Researcher: The target is antibiotic biosynthesis monooxygenase from Marinobacter: MIAREWKCRVPEAHSAGFTGYLYETGIKDSSATPGFLGAQIFRRSLPAKIELTLITYWDKLESIKAFAGNDISRARLYPEDEVYELEPDLSVQHYEVIEHQFSAEQRG

The starting nanobody, numbered sequentially along its chain, is: QVQLVESGGALVQPGGSLRLSCAASGFTAREYLMRWYRQAPGKEREWVAGMISGDGRTSYEDSVKGRFTISRDDARNTVYLQMNSLKPEDTAVYYCNVRDRQDYWGQGTQVTVSS

A model of the two together, with the target as the first chain:
């Protein structure tokens, strides 16, 4: 299982709107791609900004090419980023997932 | 090297139409998010339209929806902006953009909508 990590920052005022936008773009498109296994969005506060991290999970690196193109290290960006004053990372990282565990009560 | 060259800007009357071109070189436009921006005198540059890499889904700023159409000719490596039902508020310098580690911009092309 491969994790694909993308990070970005938005002004606090745009955090809620951009989180919804991430769902309608990055997650929706990823989830429609064969080999997609799941996604998470992490959030933390920075001075005057919110950092968001989108983690998508994949069965193998090759499956990611159908979503991200041949150079999977590049972020797949969407046209409305400027509306949210987005500060995107333009490169993404990939990790082999060697362990993950969730309690049965948190699986919902 | 990455280059973008806009062309097709002109003076047109309200209600008129115009097609802008953005000739791309140094990269394959189909592989990138391609966008059009505009900047009116004394205003910040604003996003107008965009086309995602690959399948080419498009999005538009609300004030141009239904009037402007972005398209791409992969054989010519060129992006277009078809502008219909032009209004005086569409008067601006129009810029093509691609983002790969940094933003790349063309020189811009002037569109003036006036009687």
């Amino acid at each position: 299982m491969i994790a694909r990590e993308w990070k970005c920052r938005v002004p606090e005022a745009h955090s809620a709107g951009f989180t919804g936008y991430l769902y309608e773009t990055g997650i929706k498109d990823s989830s429609a791609t064969p080999g997609f296994l799941g996604a998470q969005i992490f959030r933390r506060s920075l001075p005057a900004k919110i950092e968001l991290t989108l983690i998508t999970y994949w069965d193998k690196l090759e499956s990611i090419k159908a979503f991200a193109g041949n150079d999977i290290s590049r972020a797949r960006l969407y046209p409305e980023d400027e509306v949210y004053e987005l500060e995107p990372d333009l490169s993404v990282q990939h990790y082999e997932v060697i362990e993950h565990q969730f309690s049965a009560e948190q699986r919902g | 090297q990455v280059q973008l060259v806009e062309s097709g800007g002109a003076l047109v009357q309200p209600g008129g139409s115009l097609r802008l071109s953005c000739a791309a070189s140094g990269f394959t436009a189909r592989e990138y998010l391609m966008r059009w921006y505009r900047q009116a005198p004394g205003k910040e540059r604003e996003w107008v339209a965009g086309m995602i890499s690959g399948d080419g889904r498009t999005s538009y700023e609300d004030s141009v929806k239904g009037r402007f159409t972005i398209s791409r000719d992969d054989a010519r490596n060129t992006v277009y902006l078809q502008m219909n039902s032009l209004k005086p508020e569409d008067t601006a310098v129009y810029y093509c953009n691609v983002r790969d580690r940094q933003d790349y911009w063309g020189q811009g092309t002037q569109v003036t909508v006036s009687s």

Modeller: All structures and binding effects here are computed estimates, untested by experiment.

Researcher: In the binder, S53 in CDR2 grazes target R76, and R101 in CDR3 hydrogen-bonds to target S91. Is the S53A/R101Y mutant predicted to lose affinity?

Modeller: No, it gains predicted affinity and becomes the current lead. A53 makes a backbone hydrogen bond to R76. Y101 lies against target D71, S73, R74, L90 and S91, hydrogen-bonding to D71 and the R74 backbone. A ring with a polar tip plausibly suits this patch, though either replacement could contribute.

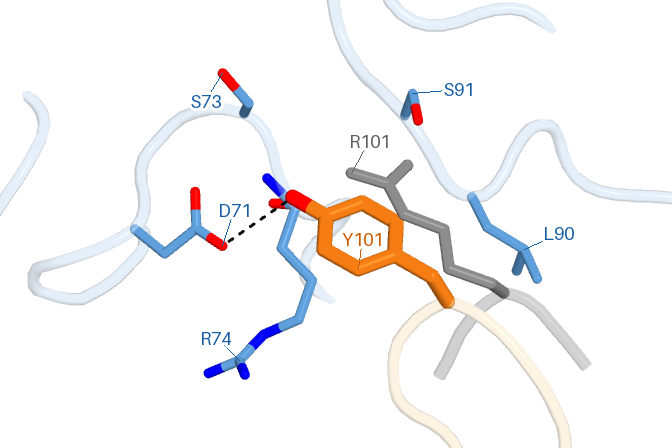
R101Y beside target D71, S73, R74, L90 and S91, with the old side chain gray, the new one orange and target residues blue. These views use one predicted model apiece and draw its polar contacts as dashes; some don't hold up in repeat predictions, and the text doesn't count them.

Researcher: Binder L33, in CDR1, rests against target L77, Y78 and P79. Would L33F disrupt modelled binding?

Modeller: Yes, predicted binding is severely disrupted. No reliable bound arrangement emerges, so I can only infer that the larger, rigid ring fits poorly in leucine's space.

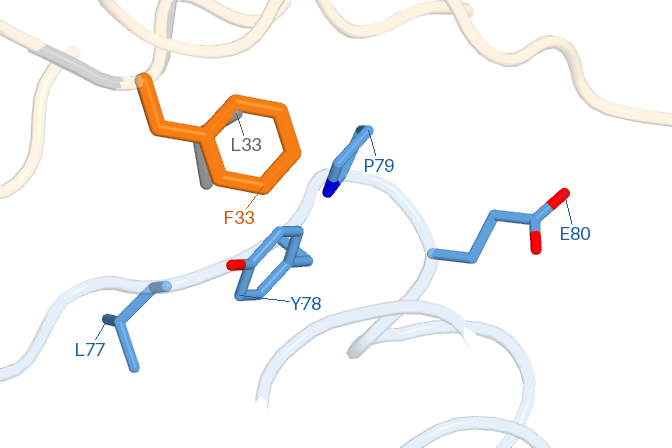
L33F overlaid on the earlier pose, near target L77, Y78, P79 and E80.

Researcher: Binder G50, in CDR2, only brushes target P79. What is the expected outcome of G50S?

Modeller: Probably much weaker binding, so the lead keeps glycine. The mutant cannot be placed with confidence. Adding a side chain may crowd its present surroundings, but there are no contacts to confirm that.

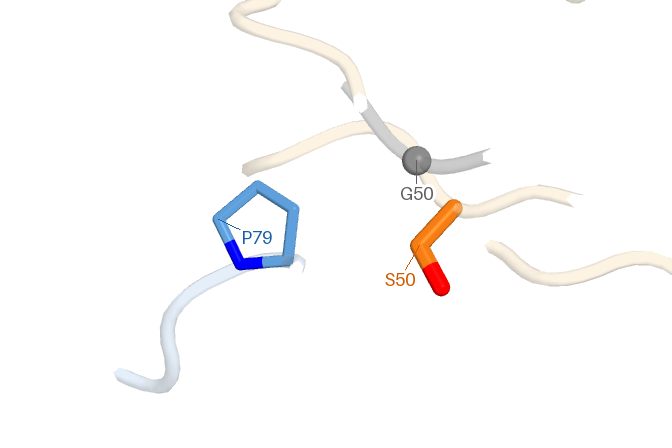
G50S beside target P79.

Researcher: Also in CDR2, I52 contacts target Y78, while G54 has no consistent partner. Does I52S/G54Y lose predicted affinity?

Modeller: No, it is predicted to gain affinity, and both replacements join the lead. S52 meets target P79, and Y54 lies against target R76. Binder Y32 loses its hydrogen bond to target R74, framework W47 loses contact with target P79 and E80, and binder D55 approaches the like-charged target D29. Aromatic packing against arginine may outweigh those costs, although the two replacements' effects are not separated.

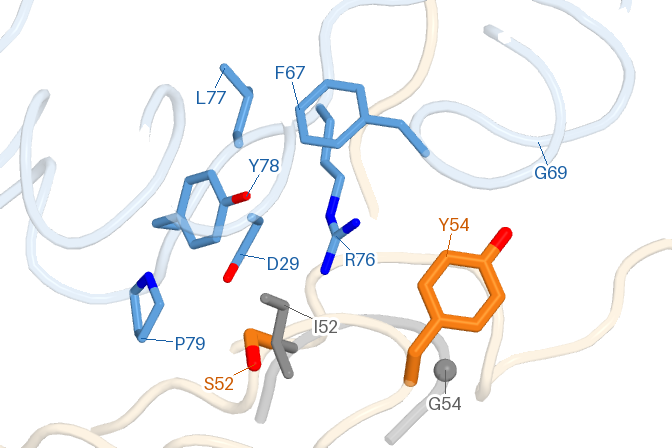
I52S/G54Y with target residues including D29, R76, Y78 and P79.

Researcher: So binder Y54 touches target R76, and Y101 covers target D71, S73, R74 and S91. Would Y54N/Y101R disrupt modelled binding?

Modeller: Yes, the predicted loss is large. N54 hardly reaches R76, and binder S52 leaves target P79. R101 forms a salt bridge with D71 and hydrogen bonds with S73 and S91, but these apparently cannot make up for the packing of two rings.

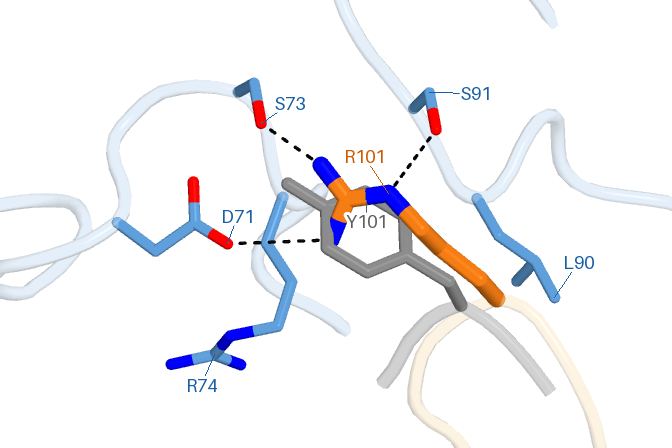
Y101R, from the double mutant, near target D71, S73, R74 and S91.

Researcher: What is the expected outcome of Y101K, which replaces just the tyrosine bonded to target D71 and the R74 backbone?

Modeller: Probably diminished binding. Lysine pairs with D71's charge and hydrogen-bonds to target S73, but the ring's packing and the backbone bond disappear. Covering this patch seems to matter more than matching one charge.

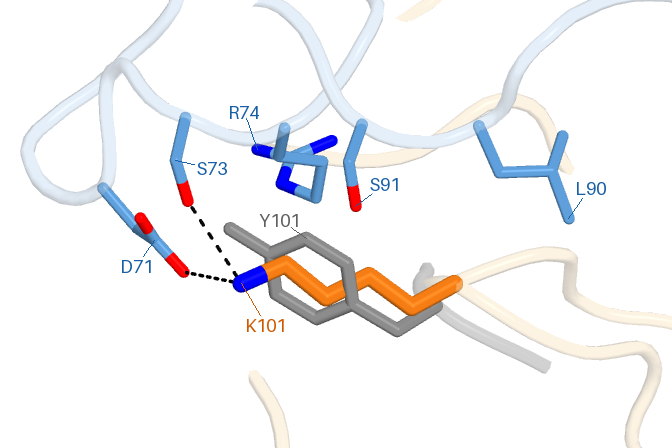
Y101K among target D71, S73, R74 and S91.

Researcher: Returning to binder L33, against target L77, Y78 and P79, does L33K lose predicted affinity?

Modeller: Yes, predicted affinity falls sharply, and the complex has no dependable pose. Burying a charge against these largely nonpolar residues is probably costly.

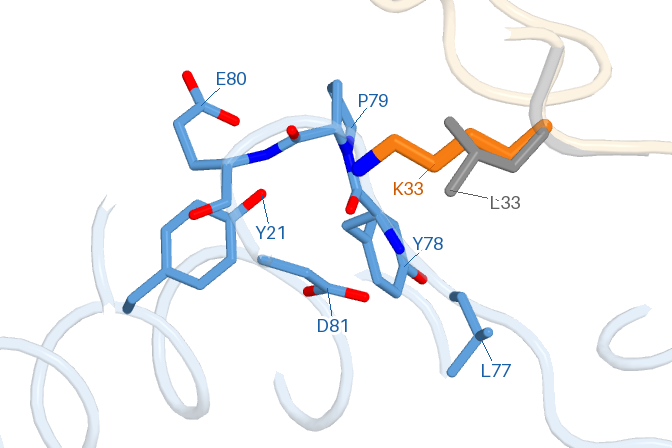
L33K overlaid on the earlier pose, near target L77, Y78 and P79.

Researcher: Binder R99, in CDR3, leans on target L90. Would R99K disrupt modelled binding?

Modeller: Yes, it is predicted to bind far less well. K99 touches target L77 and L90, and binder D55 gains a salt bridge to target R76. However, binder S52 and Y54 lose their packing on P79 and R76. The local contacts don't explain the loss; arginine's shape may help position the wider interface.

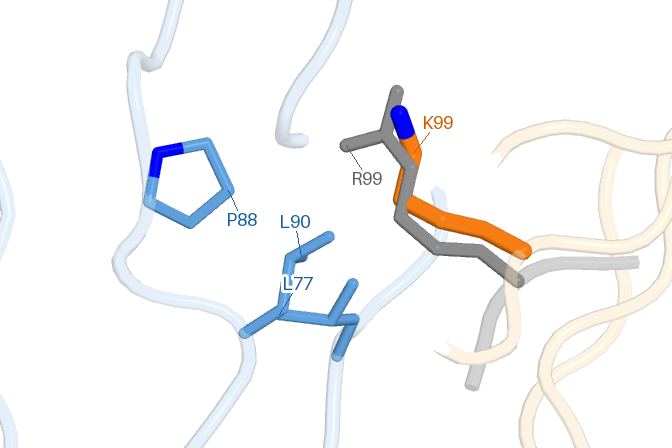
R99K beside target L77, P88 and L90.

Researcher: In CDR1, E31 has a backbone hydrogen bond to target R74. In CDR2, R57 forms a salt bridge with target D29 and touches Y78. What is the expected outcome of E31N/R57L?

Modeller: Probably weaker binding. N31 keeps the backbone bond, but L57 only skims target T25 and P79. Binder S52 also loses P79, while binder D100 gains a salt bridge to R74. Losing the D29 pairing is a plausible cause, though E31N may contribute.

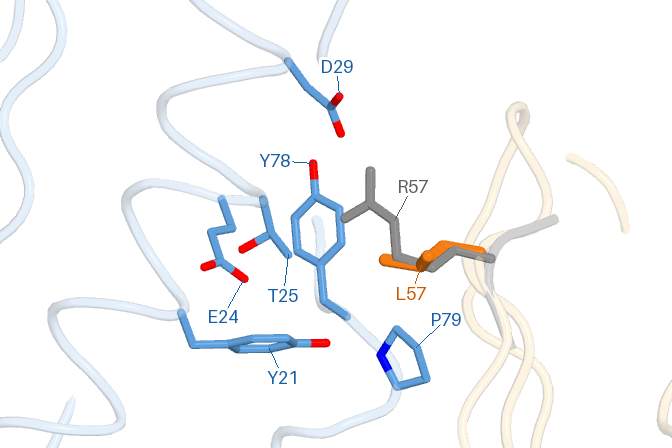
R57L with target residues including T25, D29, Y78 and P79.

Researcher: Y54T/R57L changes the binder's ring on target R76 along with that same partner of target D29. Does it lose predicted affinity?

Modeller: Yes, predicted affinity is lost. T54 has no stable contact, and L57 touches target Y78 but cannot pair with D29. A new salt bridge from binder D55 to R76 apparently doesn't compensate. Both mutants containing R57L fall behind, which suggests keeping arginine, but neither isolates it.

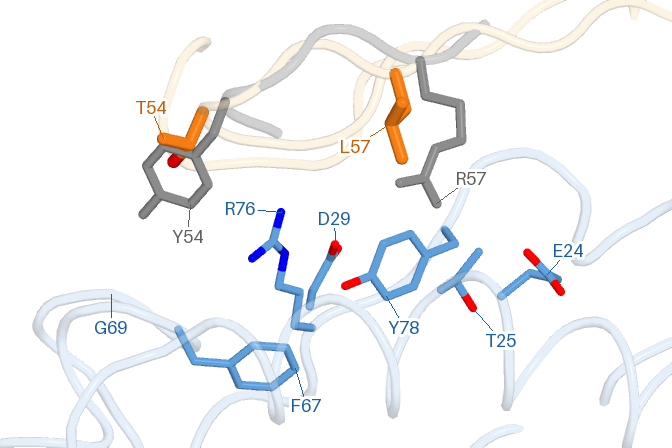
Y54T/R57L near target D29, R76 and Y78.

Researcher: Would Y101R alone, removing the ring from target D71, S73, R74 and S91, disrupt modelled binding?

Modeller: Yes, predicted binding weakens. R101 makes a salt bridge to D71 and a hydrogen bond to S73, while binder Y54 slips off target R76. As with lysine, charge seems a poor substitute for the ring. The loss is smaller than for Y54N/Y101R, suggesting that Y54N does harm of its own there.

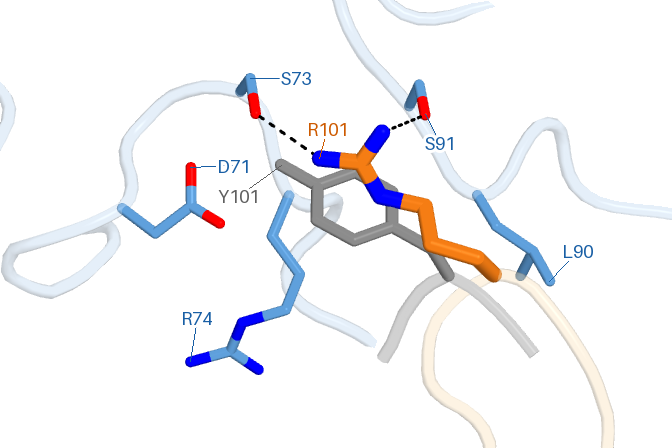
Y101R beside target D71, S73, R74 and S91.

Researcher: Binder R35, in CDR1, forms a salt bridge with target E82, and G50 just reaches target P79. What is the expected outcome of R35H/G50V?

Modeller: Probably greatly diminished binding, with no trustworthy pose. Histidine is shorter and mostly neutral, so it may forfeit the bridge, while branched valine may crowd P79. Either or both could be responsible.

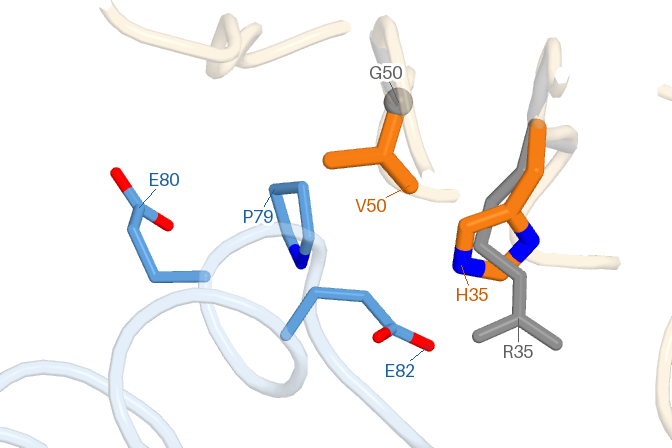
R35H/G50V overlaid on the earlier pose, near target P79, E80 and E82.

Researcher: Binder Y101 hydrogen-bonds to target D71 and the R74 backbone. Does Y101F, which removes only its hydroxyl, lose predicted affinity?

Modeller: Yes, the computed loss is large. F101 still packs against target S73, R74, L90 and S91, but both hydrogen bonds vanish. Binder Y32 regains its bond to R74 without rescuing the mutant. The hydroxyl therefore appears central to anchoring the ring.

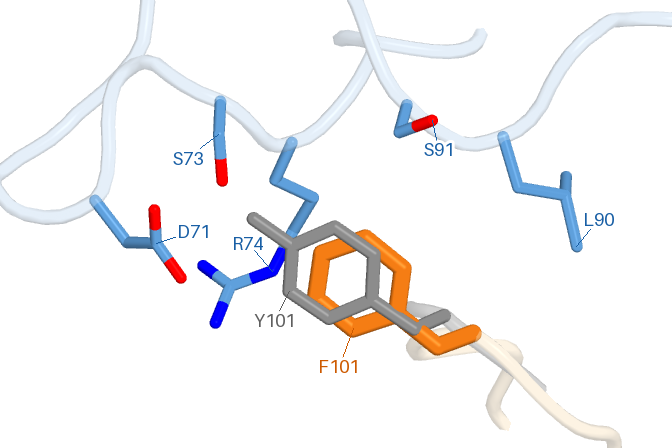
Y101F among target D71, S73, R74, L90 and S91.

Researcher: Binder G50 still has only a glancing contact with target P79. Would G50S disrupt modelled binding in the current lead?

Modeller: No, it enhances predicted binding and is carried forward. S50 now sits against P79, although binder S59 loses a hydrogen bond to target E80 and binder R57 nears the like-charged target R76. The same replacement does very badly before I52S/G54Y is present. Perhaps the smaller residue at 52 leaves room or lets CDR2 settle differently, so a replacement can be worth revisiting once its neighbours change.

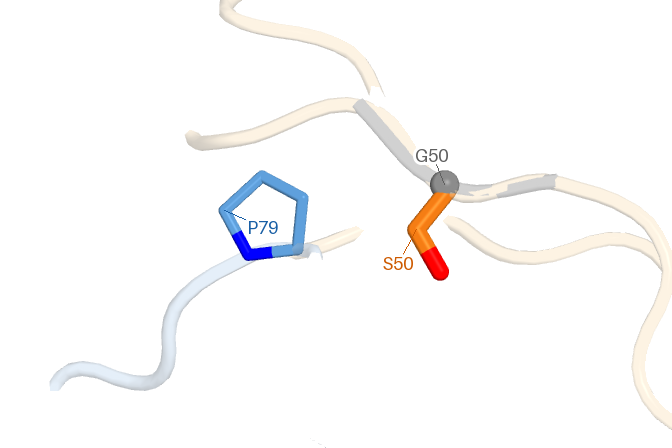
G50S next to target P79.

Researcher: What is the expected outcome of Y101W, at the binder position contacting target D71, S73, R74 and S91?

Modeller: Probably far weaker binding. No convincing pose emerges. Tryptophan is bulkier and lacks the hydroxyl, so it likely cannot reproduce tyrosine's fit and hydrogen bonds.

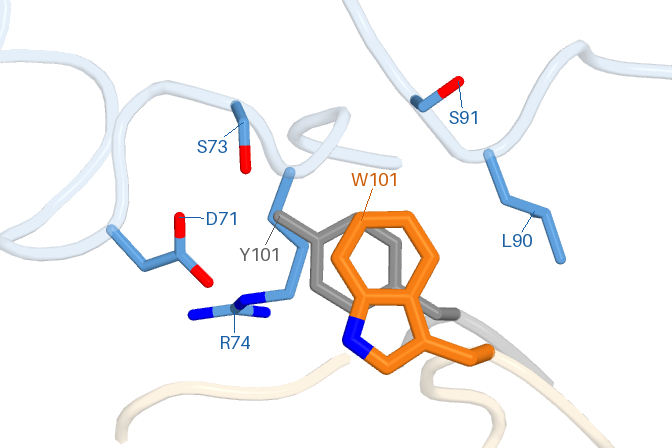
Y101W near target D71, S73, R74 and S91.

Researcher: Binder Y32, in CDR1, lies against target R74. Does Y32L lose predicted affinity?

Modeller: No, predicted affinity rises, making this the current lead. L32 still touches R74, and binder E31 trades its backbone bond to R74 for a salt bridge. Binder R57 picks up target P79 and binder R99 picks up P88, while binder L33 loses Y78 and P79. The smaller side chain may let its neighbours settle more favorably.

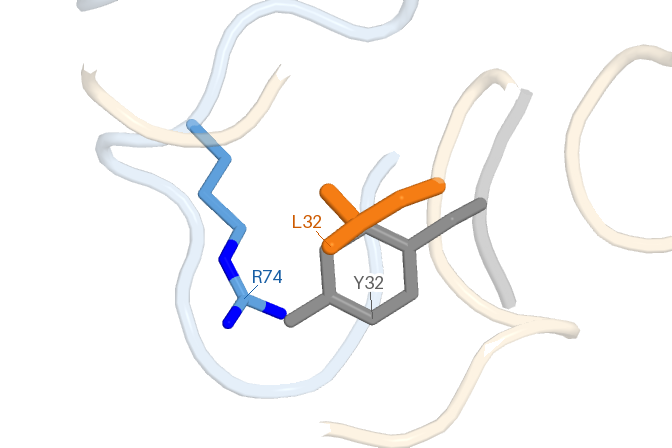
Y32L beside target R74.

Researcher: Binder S52 rests on target P79. Would S52R disrupt modelled binding?

Modeller: Yes, predicted binding suffers heavily, so serine stays. The mutant has no reliable placement; a long, charged side chain may simply not fit beside P79.

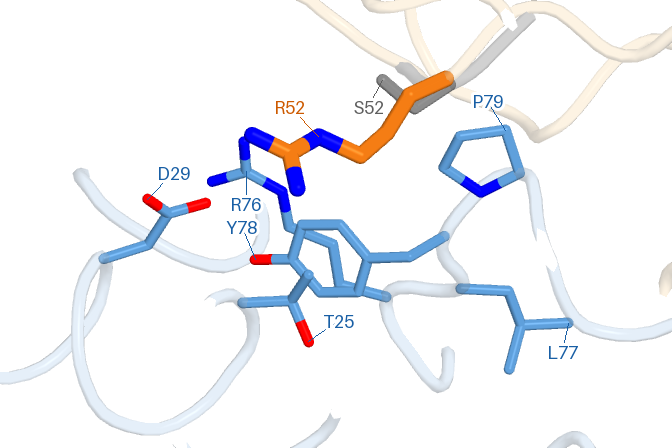
S52R overlaid on the earlier pose, near target D29, R76, Y78 and P79.

Researcher: Which design comes out best overall?

Modeller: The one carrying Y32L/G50S/I52S/S53A/G54Y/R101Y, which has a confidently modelled interface and is predicted to bind far better than the start: QVQLVESGGALVQPGGSLRLSCAASGFTARELLMRWYRQAPGKEREWVASMSAYDGRTSYEDSVKGRFTISRDDARNTVYLQMNSLKPEDTAVYYCNVRDYQDYWGQGTQVTVSS

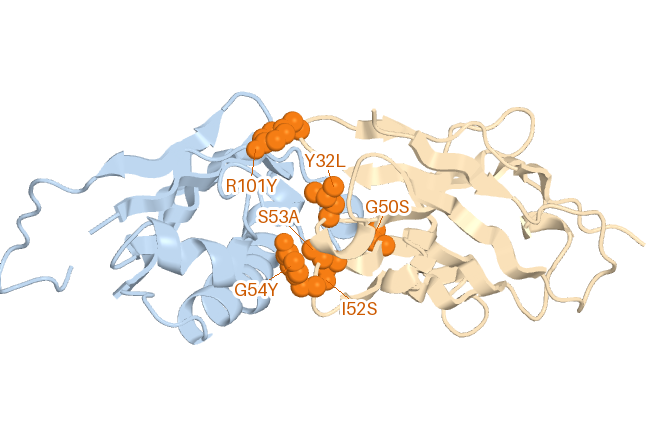
The final complex, with the target pale blue, the binder pale orange and side chains that differ from the start as orange spheres.

Researcher: What does this target want from a binder?

Modeller: The predictions most clearly favor tyrosine at binder position 101, combining ring packing with hydrogen bonds to target D71 and the R74 backbone. Along target R74 to P79, they favor leucines at binder 32 and 33, tyrosine at 54, and small serines at 50 and 52, with S50 helping only once S52 and Y54 are present.

They also favor keeping binder R99 against target L77, P88 and L90. Salt bridges from binder R35 to target E82 and binder R57 to target D29 look worth preserving, though that evidence comes from double replacements. Binder E31 and D100 supply negative charge to target R74, while framework Y37 and W47 meet E82.

The predictions argue against phenylalanine or lysine at 33, arginine at 52, lysine at 99, and either a positive charge or another aromatic ring in place of Y101. Even conservative replacements such as R99K and Y101F carry large predicted costs on this surface.